Side-chain edits in a minibinder against a restriction endonuclease

The target was a restriction endonuclease from Savagea serpentis, or possibly one domain of it. Its site was a largely helical surface flanked by a loop, and the binder was a 69-residue helical protein.

Target sequence: MDMGMDQVDQMSGREFEEWVAQLYRKLGYTVQLTPQSNDFGADLIVKREGKMSAIQTKRYKNKVGVKAVQEIVAAKPHYKAHEAFVVTNNYFTAPAQKLAKANGVILIDRDGIMKMHRTIKK

Starting binder: QNFFSEKMNLYFEGLDTFEENGDYKKFKKKAEKILKELRENGYEDSSEYKEFRKTPIDFFKIIEEEKKQ

Structure prediction before any mutation:
């Protein structure tokens, strides 16, 4: 029984954060969750082959907007991250996609997360 | 640090409001004021400010170019 997006959509924000952390661990990343008091919103710090990435997760019922993109760009210096990601169970608005492209933010939407999950299966 | 963090919080609160009501002019005015205050308080050359200000500028370009369409 594969985990379907119905199950992911039922997760709390915390549960989704941890589930995404496990996806990255299975892809070979070292993963650290950031403190819950984080005002500038990287939820995970991941490292592989000497590169650090800051990741914000959004478990939303609606599309993710430009704020998520701006937050993760602003968080990079605090974590000394080389890359920035926003990961969601949903999709991104067109302005968010354009802003992410302009700023080198990697967006992983619902289709991308399902692809990651299929890739790392046993 | 508290000063920078406080201005960043105000910026993102304003962006939340903009995403709810669509008032771009009000948001842009607030955002430009916040960026000016950061410059005037010694953050102009900091890497944190330089990284932070990049996305508001690109966001304004995106919205303004869409208005020309």
């Amino acid at each position: 029984m594969d985990m379907g997006m119905d199950q992911v959509d039922q997760m709390s924000g915390r549960e989704f954060e941890e589930w995404v952390a496990q996806l990255y661990r299975k892809l070979g990343y070292t993963v650290q969750l950031t403190p819950q008091s984080n005002d500038f919103g990287a939820d995970l710090i991941v490292k592989r082959e000497g590169k650090m990435s800051a990741i914000q997760t959004k478990r939303y019922k609606n599309k993710v907007g430009v704020k998520a993109v701006q937050e993760i760009v602003a968080a990079k210096p605090h974590y000394k991250a080389h890359e920035a990601f926003v990961v969601t169970n949903n999709y991104f608005t067109a302005p968010a996609q354009k802003l992410a492209k302009a700023n080198g933010v990697i967006l992983i939407d619902r289709d991308g997360i399902m692809k990651m999950h299929r890739t790392i299966k046993k | 640090q508290n000063f920078f963090s406080e201005k960043m919080n105000l910026y993102f609160e304003g962006l939340d409001t903009f995403e709810e009501n669509g008032d771009y002019k009000k948001f842009k005015k607030k955002a430009e004021k916040i960026l000016k205050e950061l410059r005037e308080n010694g953050y102009e050359d900091s890497s944190e400010y330089k990284e932070f200000r990049k996305t508001p500028i690109d966001f304004f370009k995106i919205i303004e170019e869409e208005k020309k369409q």

The binder's first helix met target F40, in the loop, and V66, K67, Q70 and E71. Its third helix reached target V66, Q70, V73, P77, K98, L99 and N103. All structures and binding outcomes here were computed, and none was measured in an assay. Each round edited the baseline, the best design up to that point.

Round 1. D58Q and I62V changed the third helix, where binder D58 hydrogen-bonded to target N103 and I62 packed against target K98 and L99. The double mutant was expected to bind less avidly than the baseline. It had no reliable pose. A longer polar side chain or a smaller hydrophobic one may have fitted poorly, but the effects could not be separated.

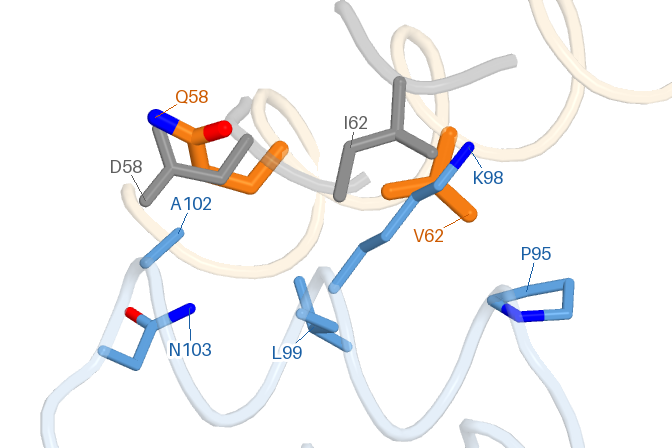
D58Q and I62V near target K98, L99 and N103, with old side chains gray, new ones orange and target residues blue. Each close-up shows one of several predicted models, with close polar atoms joined by dashes; a bond that most other predictions lack is treated as absent in the text.

Round 2. M8I replaced a first-helix methionine that lay against target F40. According to the prediction, the variant bound worse than the baseline. Its placement was uncertain, but a shorter, beta-branched isoleucine may follow an aromatic ring less easily than flexible methionine.

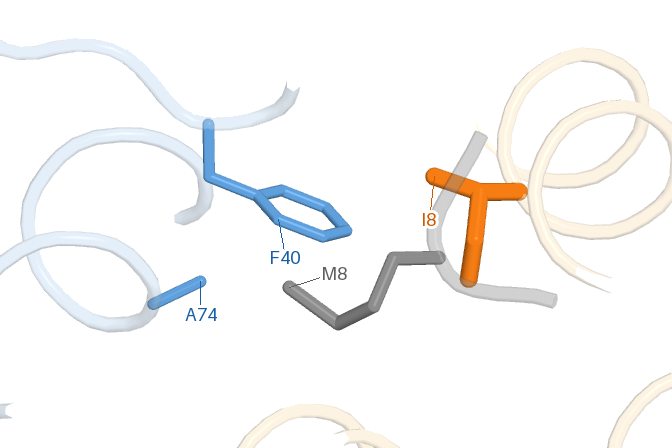
M8I with target F40 and A74.

Round 3. N9K put a positive charge in the first helix, where binder N9 had no steady target contact. With this edit, predicted binding went down. No dependable pose emerged, and the contacts did not explain the loss.

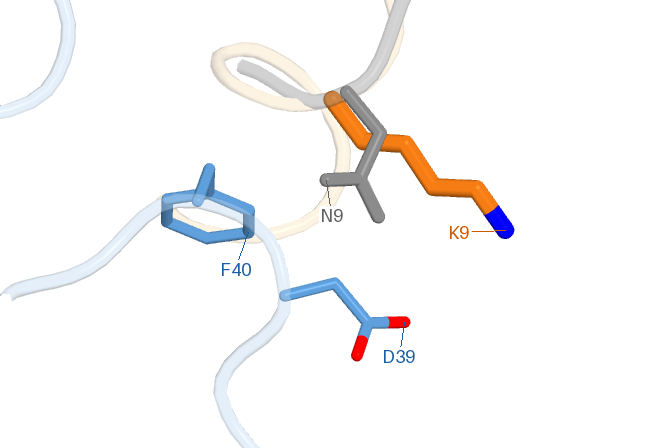
N9K with target D39 and F40.

Round 4. N9M and F12I altered the same asparagine and binder F12, whose ring rested on target K67, Q70 and E71. Modelled binding, given these edits, dropped. The complex could not be placed confidently. Losing the broad ring was a plausible cause, although N9M may have contributed.

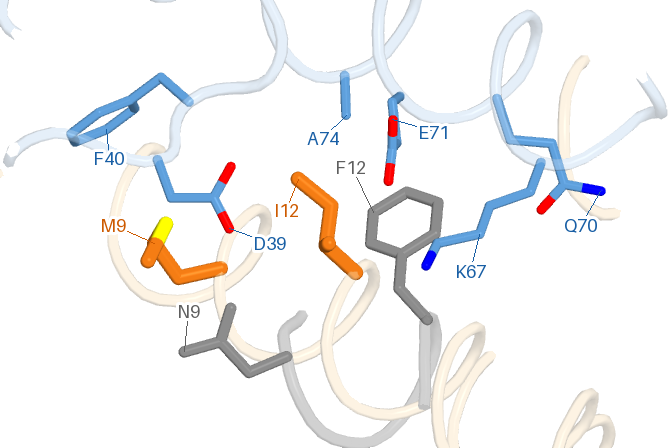
N9M and F12I with target F40, K67, Q70 and E71.

Round 5. E66I replaced a third-helix glutamate that formed a salt bridge with target K98. The edit was evaluated for its effect on binding, and the computed call was unfavorable. There was no trustworthy pose, but isoleucine cannot pair with a lysine's charge, which probably mattered.

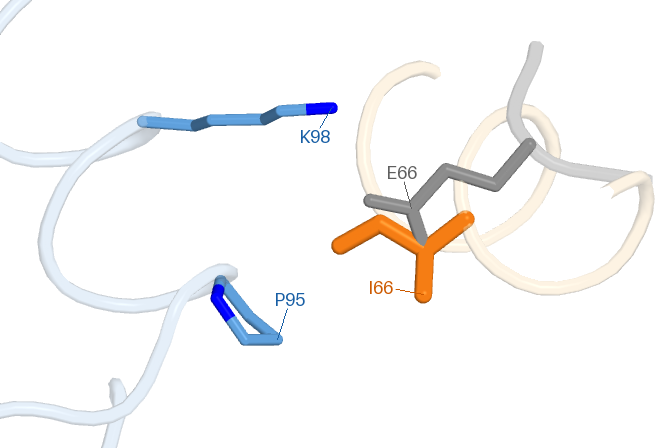
E66I with target P95 and K98.

Round 6. S5P changed a first-helix serine that grazed target F40, and E51A shortened a third-helix glutamate that packed against target P77. The mutant was expected to bind far more avidly and became the baseline. Binder P5 only brushed target N38, while A51 packed on both V73 and P77 of the target. Binder F4 and E48 gained packing on target F40, and binder S47 on target P77, while binder D16 lost its packing on target K67. A small nonpolar residue may have let the helix settle against this hydrophobic patch, though neither edit was tested alone.

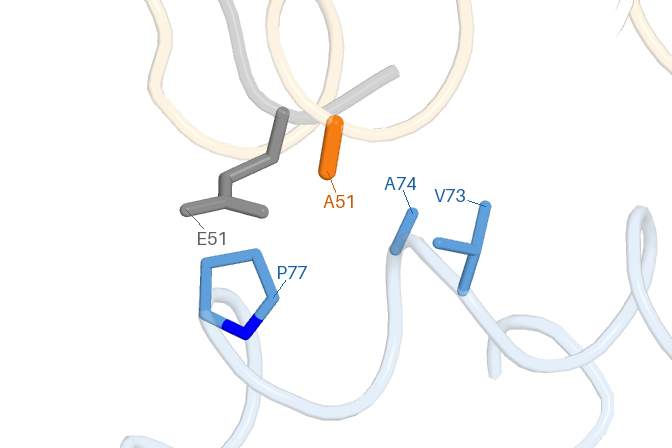
E51A with target V73, A74 and P77.

Round 7. M8I was tried on the new baseline, where binder M8 still touched target F40. The prediction had this variant binding far worse. Again no reliable pose was found. The same direction in two backgrounds suggested that methionine's reach or flexibility suited this position.

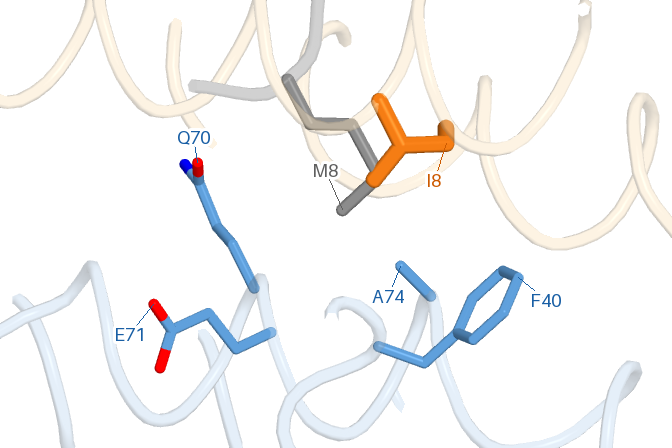
M8I with target F40, Q70, E71 and A74.

Round 8. F12D and F59T removed two binder rings, the first lying on target K67, Q70 and E71, the second, in the third helix, on target V66. Predicted binding went down sharply. The pose was unresolved. Both edits sacrificed nonpolar surface, and aspartate might also have repelled target E71, but their shares of the loss were unknown.

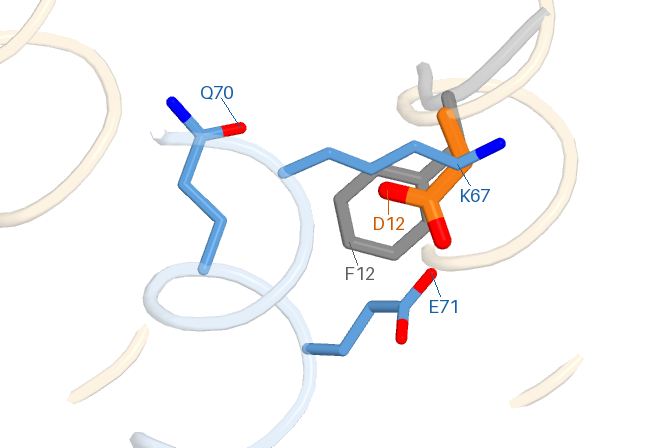
F12D with target K67, Q70 and E71.

Round 9. E48A and K54A trimmed two third-helix residues. Binder E48 packed on target F40, A74 and H78 and hydrogen-bonded to H78, while binder K54 bonded to the backbone of target A102. Computed binding dropped steeply. No convincing pose remained. Alanine can make neither side-chain hydrogen bond, so one or both long polar residues probably helped anchor the helix.

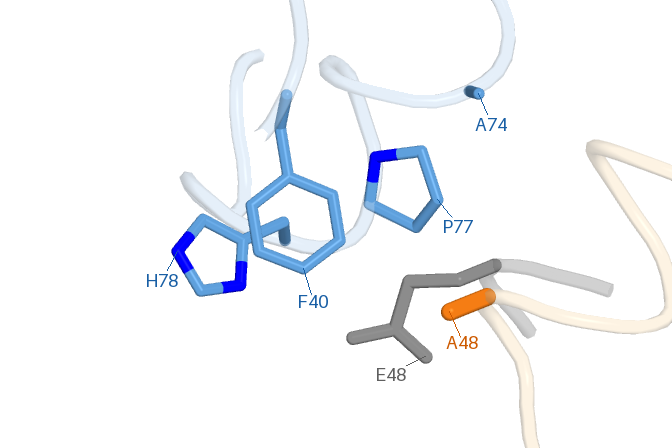
E48A with target F40, A74, P77 and H78.

Round 10. T55V swapped a hydroxyl for a methyl in the third helix, where binder T55 hydrogen-bonded to target Q70 and packed on Q70, V73, L99 and N103. The predicted effect on binding was strongly unfavorable. Valine kept only the packing on target Q70 and V73. Binder E48 also lost target A74, and binder I62 lost target P95. Because the two side chains are similar in shape, the hydroxyl seemed important for seating the helix.

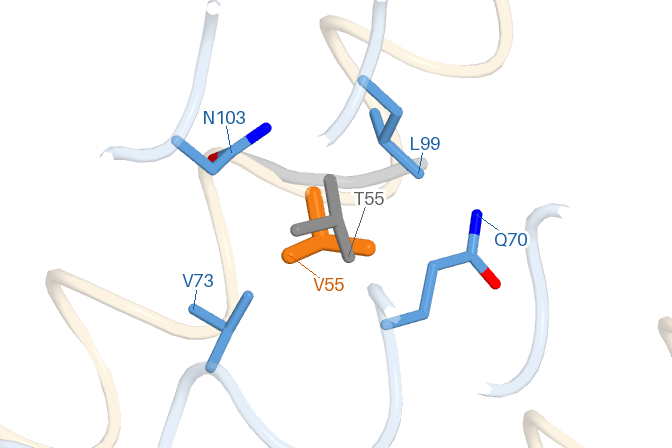
T55V with target Q70, V73, L99 and N103.

Round 11. L15T and I62L changed first-helix L15, which packed on target V66 and K67, and third-helix I62, which packed on target P95, K98 and L99. The mutant was expected to bind far less avidly. Binder T15 traded its packing for a hydrogen bond to target Q70, and L62 retained only target K98. Binder E48 lost target A74, and binder T55 lost target L99 and N103. One new polar contact apparently could not repay so much lost packing, whichever edit was chiefly responsible.

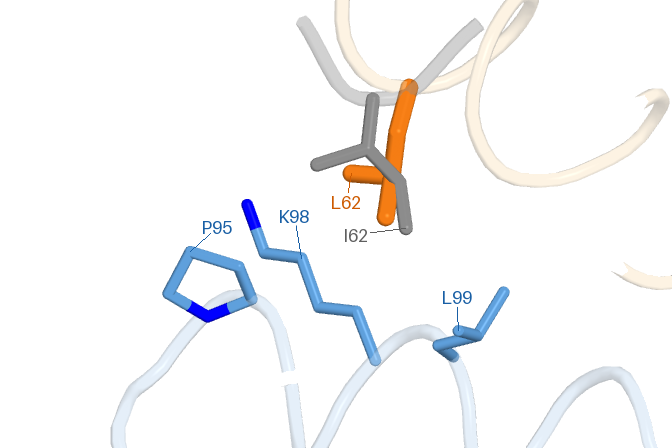
I62L with target P95, K98 and L99.

Round 12. S47D and A51V enlarged two third-helix residues, both touching target P77, with A51 also on target V73. According to the prediction, binding was far worse. The variant could not be positioned with confidence. A charge beside the target's proline, crowding by valine, or both may have been responsible.

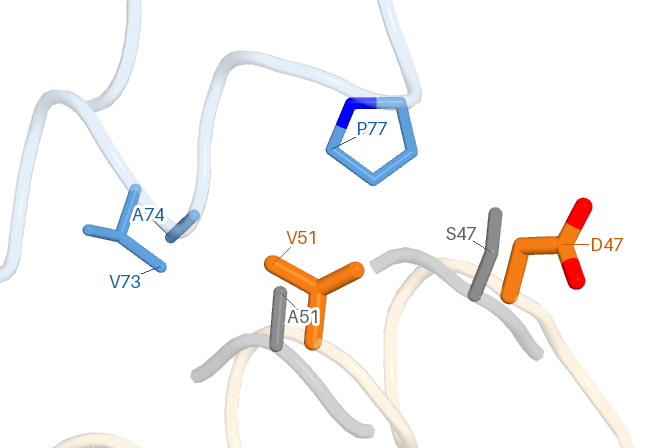
S47D and A51V with target V73, A74 and P77.

Round 13. F12L alone replaced the binder ring that spanned target K67, Q70 and E71. Modelled binding went down substantially. Leucine still met target K67 and E71 but missed Q70. Binder D16 regained packing on target K67, while binder S47 lost target P77 and binder T55 lost target L99. Hydrophobicity alone thus seemed insufficient, and the ring's breadth probably helped hold both helices in place.

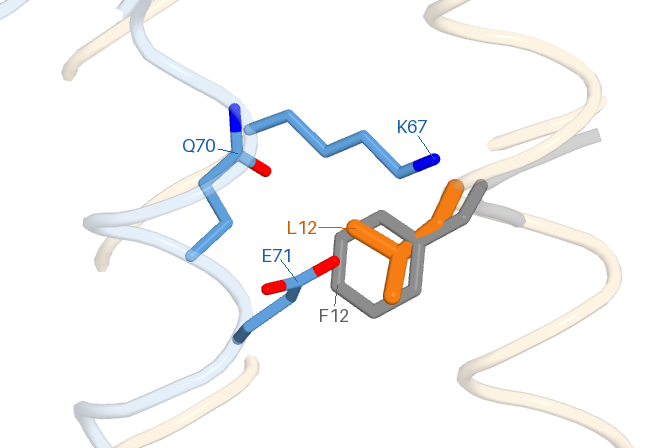
F12L with target K67, Q70 and E71.

Round 14. A51G removed the binder methyl group that packed on target V73 and P77. Predicted binding dropped a long way. No reliable pose was obtained. Glycine may have left a gap against these nonpolar residues, and it also tends to destabilize helices.

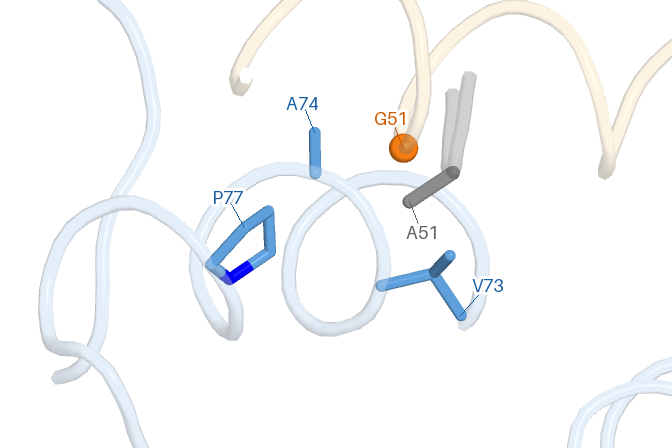
A51G with target V73, A74 and P77.

Round 15. F59Y added a hydroxyl to the binder ring that lay against target V66. The computed call on binding was favorable, and this variant became the baseline. Tyrosine kept the packing on V66 and showed no new hydrogen bond, so the contacts did not account for the gain.

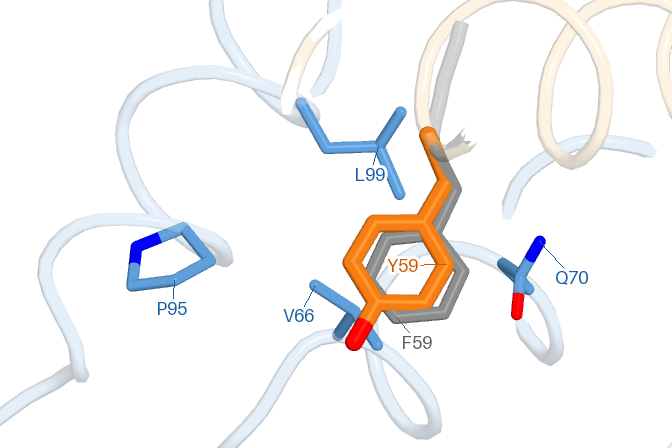
F59Y with target V66, Q70, P95 and L99.

Round 16. F12Y added a hydroxyl to the binder ring on target K67, Q70 and E71, and P56V replaced a third-helix proline that only skimmed target Q70. The mutant was expected to bind about as well as the baseline, which was retained. Y12 preserved the packing and hydrogen-bonded to the backbone of target Q70 and E71, while V56 remained marginal. Binder T55 exchanged its hydrogen bond to target Q70 for one involving backbone, and binder A51 lost target P77. Gains and losses may have cancelled.

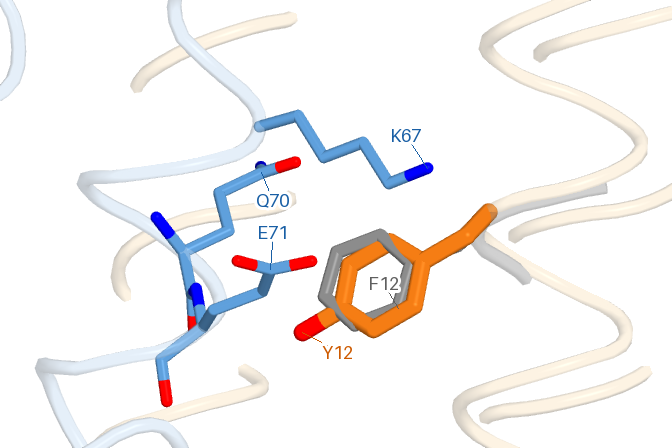
F12Y with target K67, Q70 and E71.

The best design came from round 15 and carried S5P, E51A and F59Y. It had a confidently modelled interface and was predicted to bind far better than the starting binder.

Final binder: QNFFPEKMNLYFEGLDTFEENGDYKKFKKKAEKILKELRENGYEDSSEYKAFRKTPIDYFKIIEEEKKQ

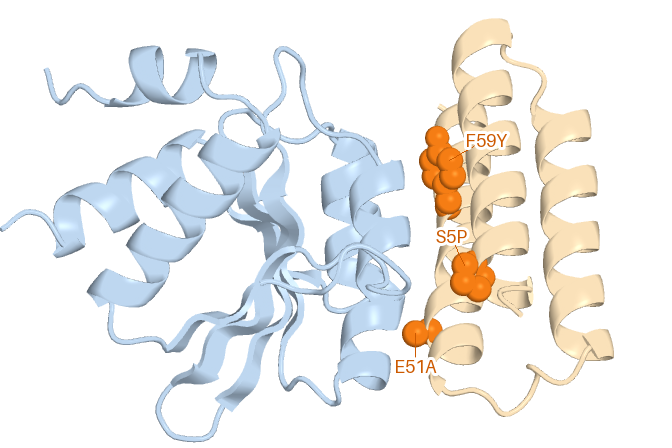
The final complex, with the target pale blue, the binder pale orange and side chains that differ from the start as orange spheres.

Against this target, the predictions favored a first helix with flexible methionine at binder position 8 on target F40 and an aromatic ring at 12 across target K67, Q70 and E71. In the third helix they favored alanine at 51 against target V73 and P77, threonine at 55 beside target Q70, tyrosine at 59 on target V66, and glutamate at 66 opposite target K98. Paired edits gave weaker support for keeping binder L15 and I62 for packing, and binder E48, K54 and D58 for hydrogen bonds to target H78, A102 and N103, respectively. The predictions argued against isoleucine at binder 8 or 66, lysine at 9, a nonaromatic residue at 12, glycine at 51 and loss of the hydroxyl at 55.